# Fitting a minibinder to a Jahgtovirus DNA endonuclease

A tryptophan, the largest of side chains, sits in a loop at this site on a DNA endonuclease from Jahgtovirus. The starting 90-residue minibinder lays its first helix beside that ring and pairs its first strand with a strand of the target. Nothing here is measured in a lab: structures and outcomes alike are computed.

Target sequence: MSQVQTVKVYAEIKGFPNYSVAPDGEVFSINRGRPLKWYRGKGCERPHVTLFNNGVSSKLFVATLVAKAFVPNPKPNVYKYVRYKDGNSANNHWSNLEWCRNQTGSKYGKS

Starting binder: QEETLPDIKDLLKRYRKARKSKKDDGDFSIIVEITETDEDSGKERPSAQYLFTFDKDGKPKKEEILASENEEDAELFVKFFNENPEEFNQ

Modelled complex:
Amino acid sequence: MSQVQTVKVYAEIKGFPNYSVAPDGEVFSINRGRPLKWYRGKGCERPHVTLFNNGVSSKLFVATLVAKAFVPNPKPNVYKYVRYKDGNSANNHWSNLEWCRNQTGSKYGKS
Amino acid sequence: QEETLPDIKDLLKRYRKARKSKKDDGDFSIIVEITETDEDSGKERPSAQYLFTFDKDGKPKKEEILASENEEDAELFVKFFNENPEEFNQ
């Protein structure tokens, strides 16, 4: 008999009690028992999800949800944005995320 | 390949530290899911899910078994969490 255990961790998302986020960016709907699909808006390189609370929807960046849960912010009054260390917005694992002062790539996201 | 209690401990430490670095109020919670892989067949299955709730200072507050194939083992795991809160301090 050979059994290998793996452990997945899902942190609550403040303000959205029916959802949780994993260290790799998977967002889980507790009520539906399944992960949500990531979306990218037109002209937006960062994936997001739509979360509901009390009938109100919010679009939230996956990287921000992961960083708030798993990336300590050494200067939370100064560092208010999240950047991708390797520049790849498909990699939302906490190890690829960093709190920063300025939104890297904001010139690509300007309307 | 042994991503067990040490991995949970590190992720919980990161989670608690990340939550403490913000001006958040109130309790916060985290779900731990254990998946077992049978090396003979290669099949994966979830074997347990837990919900852990911490107070604003990161102290354990509530532990709930969401799903388990073996509730006796799940209760022992939860008891370990309750009796070893310092495993989650810096």

Each step edits the parent, the best design so far, and is compared with it. Residues belong to the binder unless called the target's.

## Ser21Gln + Thr35Tyr + Asp38Gln

Problem: Helix residue Ser21 touches target Asn73. On the strand, Thr35 pairs backbones with target Thr6, and Asp38 grazes target Ser2 and Gln3. What do larger side chains do?

Solution: Predicted binding is weaker, with no reliable pose. Crowding is possible, but no single edit can be blamed.

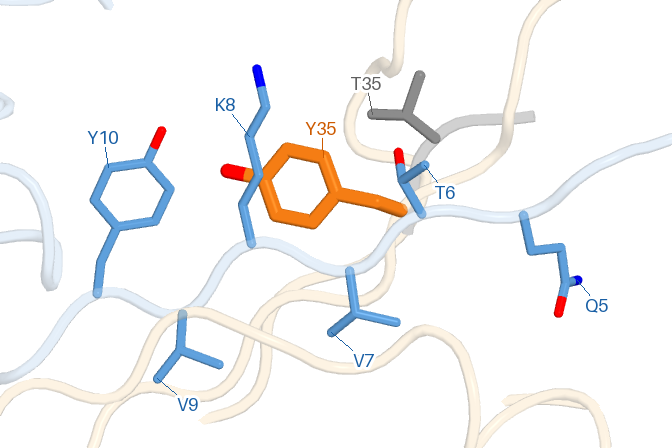
Thr35Tyr overlaid on the parent's pose near target Thr6 and Lys8, with the old side chain gray, the new one orange and target residues blue. Only one of the repeated predictions is pictured each time, with dashes for its possible hydrogen bonds; the text counts only contacts that most of the models share.

## Asp27Ser

Problem: Loop residue Asp27 only brushes target Glu12. What follows from removing its negative charge?

Solution: The edit is predicted to impair binding, and the complex becomes uncertain. So faint a contact does not explain this.

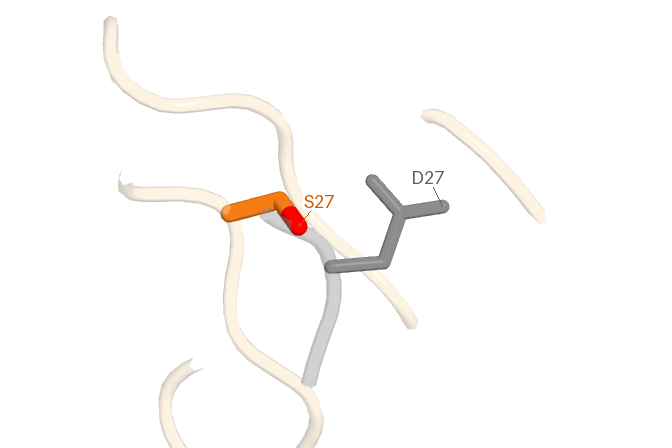
Asp27Ser overlaid on the parent's pose, with no target residue near enough to draw.

## Ile8Asn + Glu39Asp

Problem: Helix residue Ile8 rests on target Val7, and loop residue Glu39 on target Val4. How do asparagine and aspartate compare?

Solution: They come out behind in the prediction, without a dependable pose. Either edit might remove nonpolar contact with a valine.

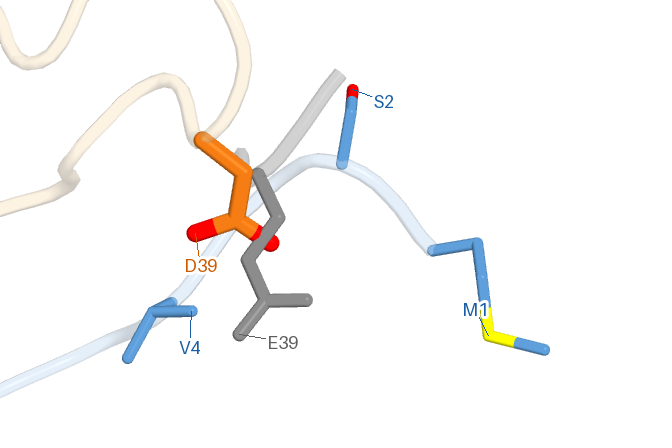
Glu39Asp near target Met1, Ser2 and Val4.

## Ser29Asp + Ile30Val + Glu33Arg

Problem: Ser29 and Glu33 pair backbones with target Glu12 and Lys8, while Ile30 lies against target Val9 and Ala11. How does this revised strand fare?

Solution: Predicted binding is about the same, so the parent stays. Arg33 hydrogen-bonds to target Tyr10 and meets target Phe28, but Val30 makes little contact and Asp29 puts like charge beside target Glu12. Gains and losses may cancel.

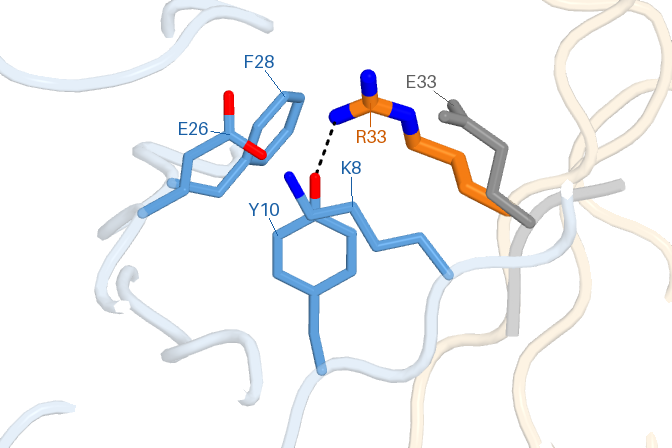
Glu33Arg near target Lys8, Tyr10 and Phe28.

## Lys17Arg + Phe28Lys + Ile31Val

Problem: Helix residue Lys17 touches target Pro72. On the strand, Phe28 covers target Glu12, and Ile31 pairs with target Tyr10. What do these replacements bring?

Solution: Predicted binding weakens, and no pose can be trusted. Lysine might attract the glutamate, but losing an aromatic ring could cost more. The three effects cannot be separated.

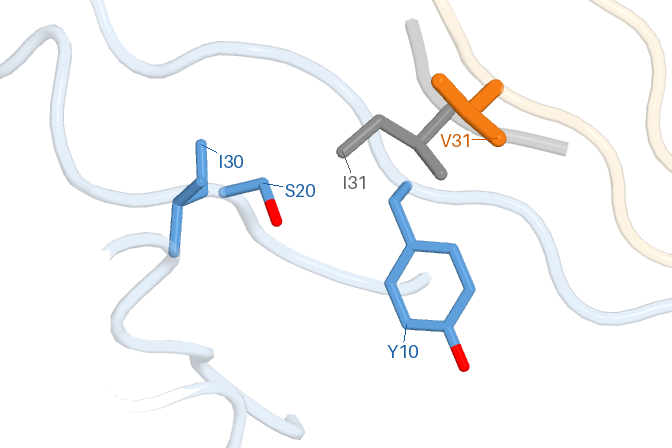
Ile31Val near target Tyr10, Ser20 and Ile30.

## Ala18Trp + Asp38Glu

Problem: Helix residue Ala18 nestles against target Ala69 and Phe70, while Asp38 skims target Ser2 and Gln3. What happens when both grow?

Solution: The pair is predicted to impair binding and yields no convincing complex. Tryptophan may not fit where a methyl group sat, though Glu38 could contribute.

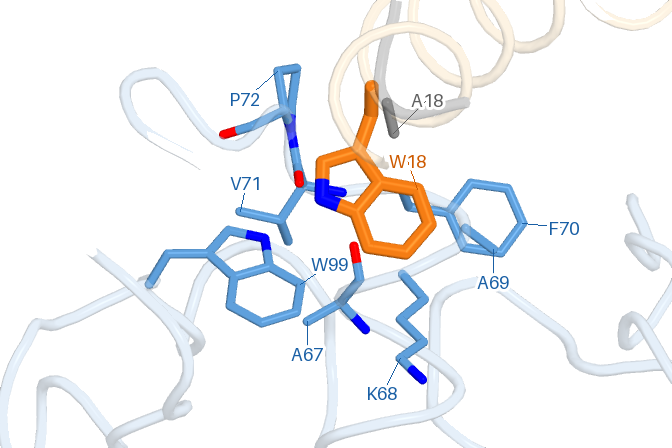
Ala18Trp overlaid on the parent's pose near target Ala69, Phe70 and Pro72.

## Ile8Val + Thr35Ile + Ala67Tyr

Problem: Ile8 meets target Val7, Thr35 pairs with target Thr6, and Ala67, on the third strand, has no lasting target contact. How does this trio compare?

Solution: Predicted binding is much stronger, and this becomes the parent. Val8 now meets target Val9, while Ile35 keeps the pairing and leans on target Lys8. Tyr67 still makes no steady contact, but Ile31 and Gln49 reach target Phe28. Isoleucine suits strands and can cover a lysine's hydrocarbon stem, which may help, though the credit belongs to the set.

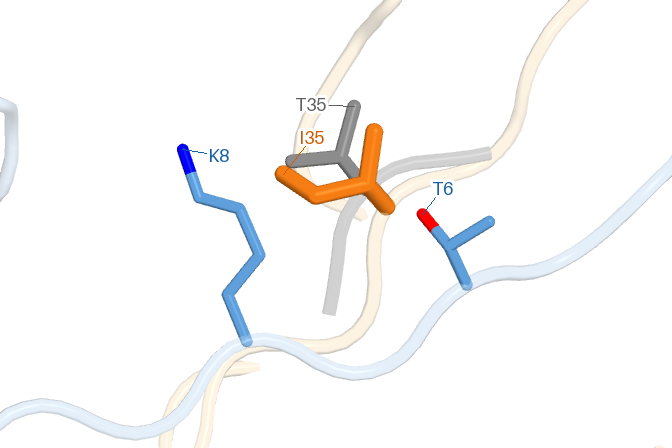
Thr35Ile near target Thr6 and Lys8, with the old binder overlaid on the new pose.

## Leu11Asn

Problem: Helix residue Leu11 sits against target Val9 and Pro23. What does a polar side chain of similar size do?

Solution: It comes out far behind in the prediction, with no reliable pose. In this parent, leucine probably supplies nonpolar contact that an amide cannot replace.

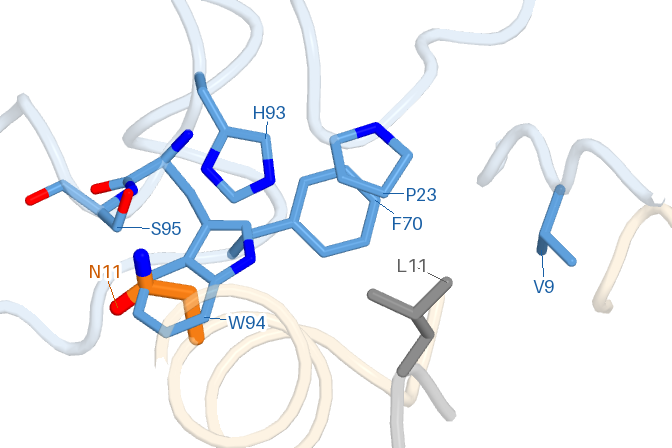
Leu11Asn overlaid on the parent's pose near target Val9, Pro23 and Phe70.

## Lys22Gln

Problem: Helix residue Lys22 hydrogen-bonds to the backbone of target Lys68. What changes with a neutral amide?

Solution: The edit is predicted to improve binding and is carried forward. Gln22 keeps the bond and also settles against that lysine, while Ala18 reaches target Val71. Removing a positive charge near another plausibly allows a closer fit.

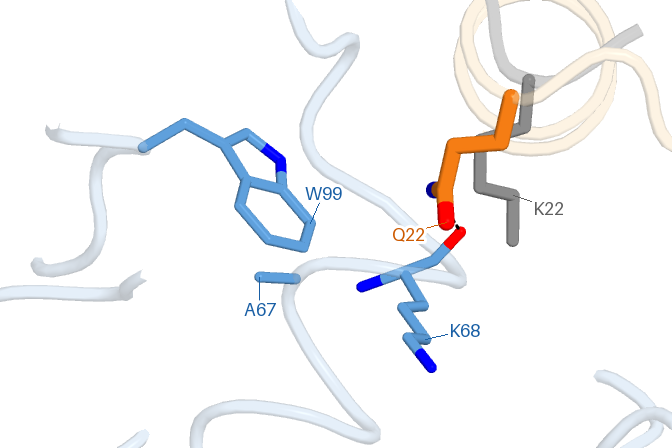
Lys22Gln near target Ala67, Lys68 and Trp99.

## Arg14Asn + Glu36Pro

Problem: Helix residue Arg14 hydrogen-bonds to the backbone of target Phe70 and lies against target Trp94, the loop tryptophan. Strand residue Glu36 hydrogen-bonds to target Gln5. What do shorter residues do?

Solution: Predicted binding is weaker. Both newcomers make only glancing contact, probably lacking the reach for those hydrogen bonds. Proline also tends to distort strands.

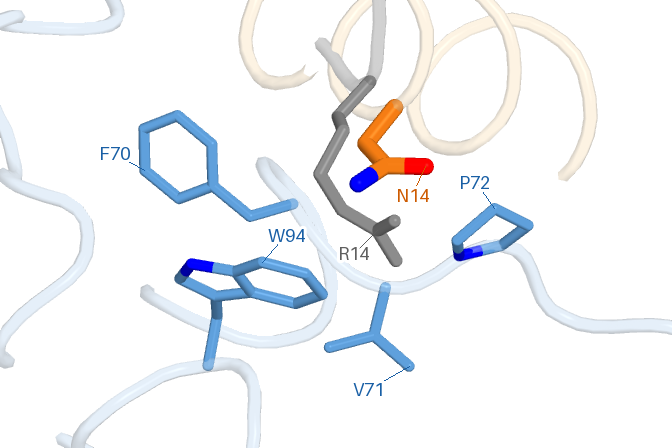
Arg14Asn near target Phe70, Pro72 and Trp94.

## Glu33Arg + Glu36Ala + Asp40Asn

Problem: In this parent, Glu33 hydrogen-bonds to target Tyr10 and Glu36 to target Gln5, while loop residue Asp40 has no steady partner. What follows from replacing three acids?

Solution: The variant comes out behind in the prediction. Arg33 touches target Tyr10 and Phe28, but both side-chain hydrogen bonds vanish, and Ile31 loses its packing against those rings. These losses probably outweigh the new contact.

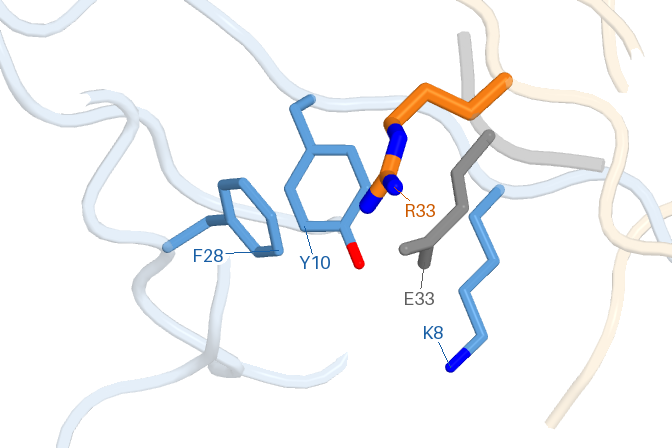
Glu33Arg near target Lys8, Tyr10 and Phe28.

## Glu33Gln + Thr37Val

Problem: Glu33 hydrogen-bonds to target Tyr10, and Thr37 pairs backbones with target Val4. How do less polar residues of similar shape perform?

Solution: They are predicted to impair binding. Backbone pairing survives, but Gln33 lacks the bond to target Tyr10, and Tyr15 leaves target Phe70. The missing bond may matter, though Val37 could share the blame.

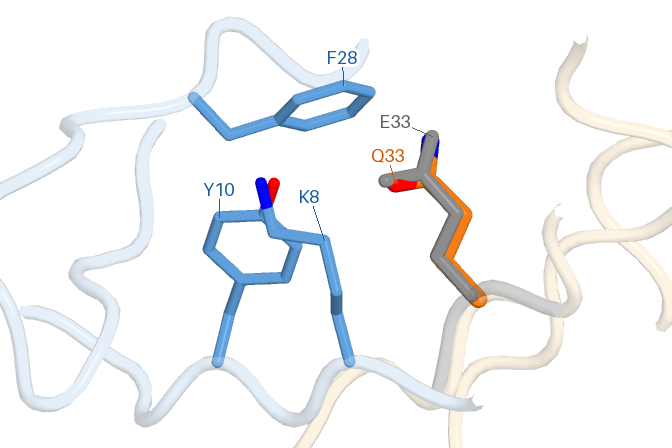
Glu33Gln near target Lys8, Tyr10 and Phe28.

## Ser29Asn + Arg45Pro

Problem: Ser29 pairs with target Glu12, and Arg45, on the second strand, grazes target Gln3. What do an amide and a proline change?

Solution: Predicted binding weakens, although Asn29 adds a hydrogen bond to target Glu12. Pro45 makes no steady contact, and Val8, Ser21 and Ile31 each lose one as others form elsewhere. Proline may disturb the binder's sheet.

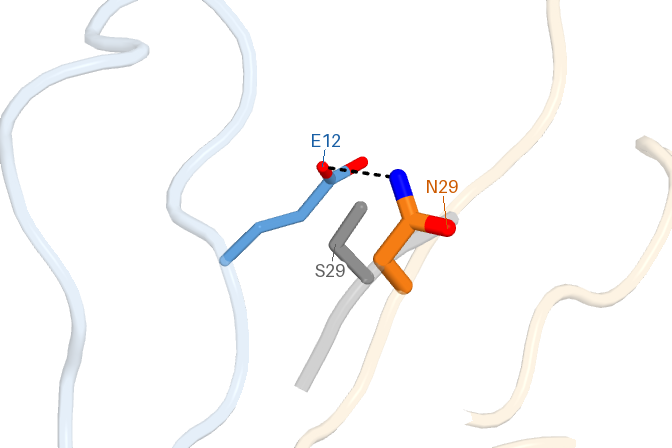
Ser29Asn beside target Glu12.

## Leu11Asp

Problem: Leu11 now touches target Val9, Pro23 and Phe70. How does an acid fare among them?

Solution: Predicted binding is far weaker, with no credible pose. Burying a charge among nonpolar groups is likely costly, since it gives up water and gains no partner.

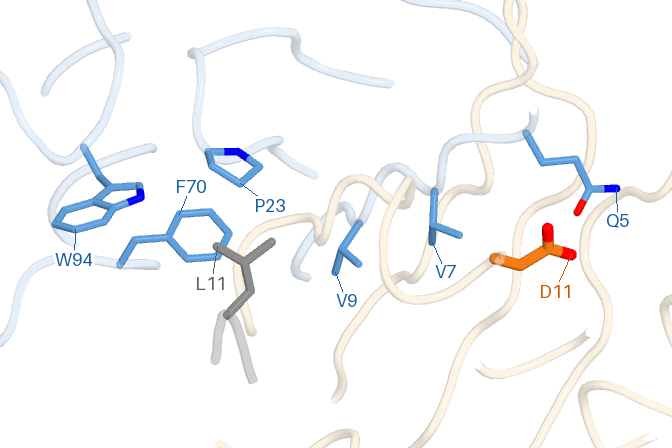
Leu11Asp overlaid on the parent's pose near target Val9, Pro23 and Phe70.

## Leu11Asn + Glu33Arg

Problem: Leu11 occupies that same patch, and Glu33 hydrogen-bonds to target Tyr10. What happens when both change together?

Solution: The prediction is roughly level, and the parent stays. Asn11 retains only target Pro23, and Arg14 loses its hydrogen bond. Arg33 bonds to target Tyr10 and adds contact with target Phe28. That may compensate, but the contacts do not fully explain why asparagine is tolerated here.

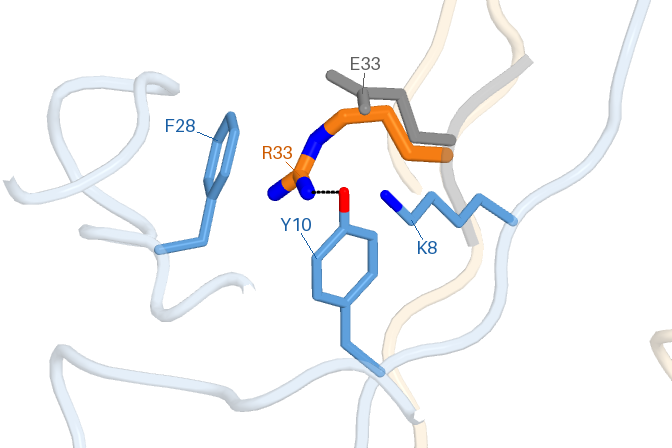
Glu33Arg near target Lys8, Tyr10 and Phe28.

## Asp27Ile + Ile30Ser

Problem: Asp27 brushes target Glu12, and Ile30 presses on target Val9. What if the loop becomes greasier and the strand more polar?

Solution: The design comes out far behind in the prediction. Ile27 gains nothing, Ser30 scarcely reaches the target, and Val8 also leaves target Val9. Uncovering that valine may be costly, but losing Asp27 was unfavorable on its own earlier.

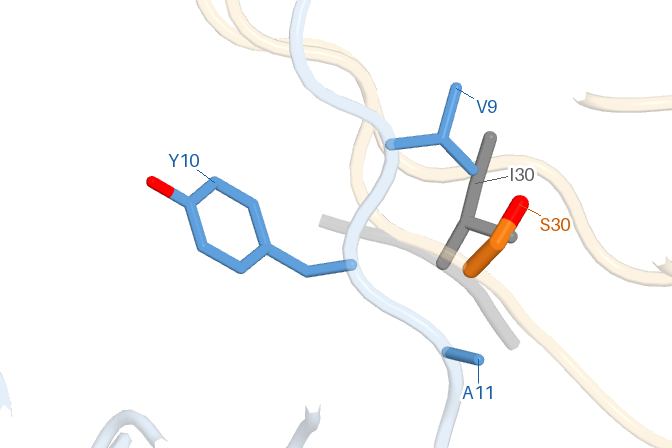
Ile30Ser near target Val9, Tyr10 and Ala11.

## Arg14Val + Ile34Ser + Glu36His

Problem: Arg14 meets target Phe70 and Trp94, strand residue Ile34 lies against target Gln5 and Val7, and Glu36 bonds to target Gln5. How do these replacements compare?

Solution: Predicted binding is much weaker. Val14 touches both rings but cannot make arginine's hydrogen bond, Ser34 makes only faint contact, and His36 has no steady partner. The losses probably add up.

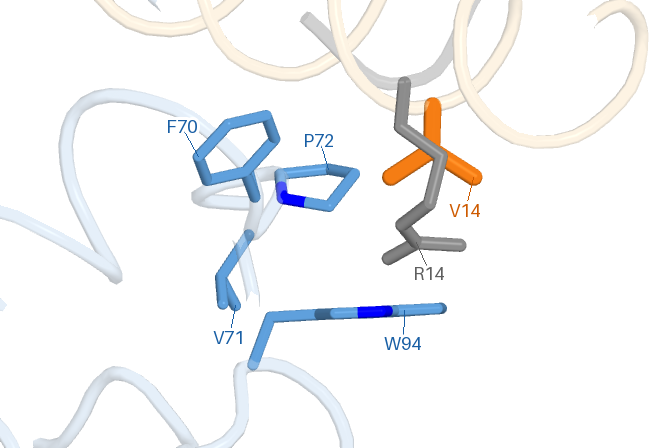
Arg14Val near target Phe70, Pro72 and Trp94.

## Tyr15Val + Ile31Val

Problem: Helix residue Tyr15 spans target Ala11, Ala69 and Phe70. Ile31 pairs with target Tyr10 and touches target Phe28 and Ile30. What do two valines do?

Solution: They are predicted to improve binding, and both enter the parent. Val15 keeps only target Phe70, while Val31 retains all of isoleucine's partners. Less bulk may ease the fit, but the contacts give no clear reason.

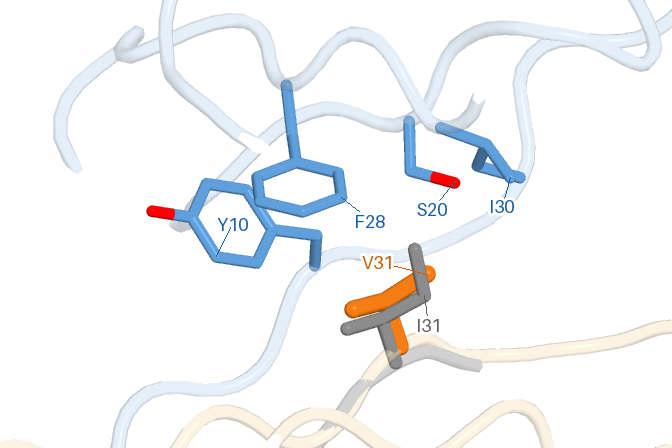
Ile31Val near target Tyr10, Phe28 and Ile30.

## Leu11Asn

Problem: In the new parent, Leu11 rests on target Val9 and Pro23, and position 33 is still glutamate. How does asparagine fare now?

Solution: Predicted binding is far weaker, and the pose becomes unreliable. The patch seems to prefer leucine, with asparagine tolerated only in the variant that also carried Arg33.

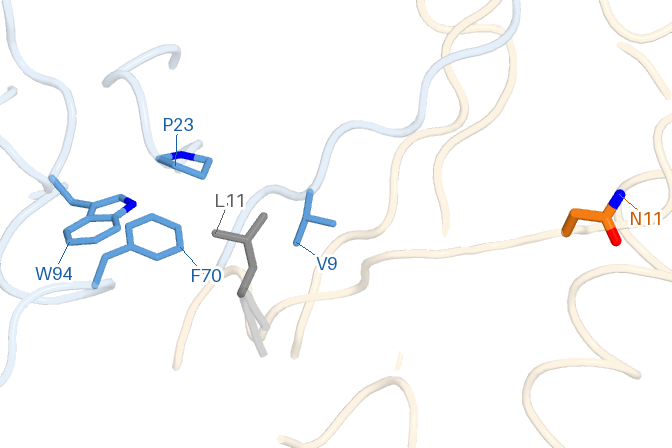
Leu11Asn overlaid on the parent's pose near target Val9, Pro23 and Phe70.

## What this target wants

The best design carries Ile8Val + Tyr15Val + Lys22Gln + Ile31Val + Thr35Ile + Ala67Tyr. Its interface is confidently modelled, and its predicted binding is much stronger than the start's.

Final binder: QEETLPDVKDLLKRVRKARKSQKDDGDFSIVVEIIETDEDSGKERPSAQYLFTFDKDGKPKKEEILYSENEEDAELFVKFFNENPEEFNQ

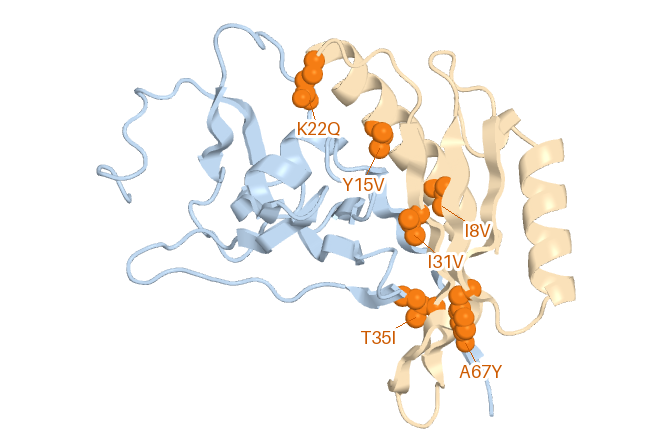
The final complex, target pale blue and binder pale orange, with side chains that differ from the start as orange spheres.

The predictions favor a strand whose positions 29, 31, 33, 35 and 37 pair backbones with target Glu12, Tyr10, Lys8, Thr6 and Val4. Its favored side chains are nonpolar and branched at 30, 31, 34 and 35, with glutamates at 33 and 36 hydrogen-bonding to target Tyr10 and Gln5.

On the helix, they favor Leu11 against target Val9 and Pro23, compact nonpolar residues at 8, 15 and 18, Arg14 reaching target Phe70 and Trp94, and neutral Gln22 beside target Lys68. Only positions 11, 22 and 27 were edited alone, so the other preferences are less certain.

The predictions argue against aspartate at 11, usually asparagine there too, and replacing Asp27. More tentatively, they disfavor large rings at 18 or 35, prolines in the strands, and small polar residues in place of Ile30 or Ile34.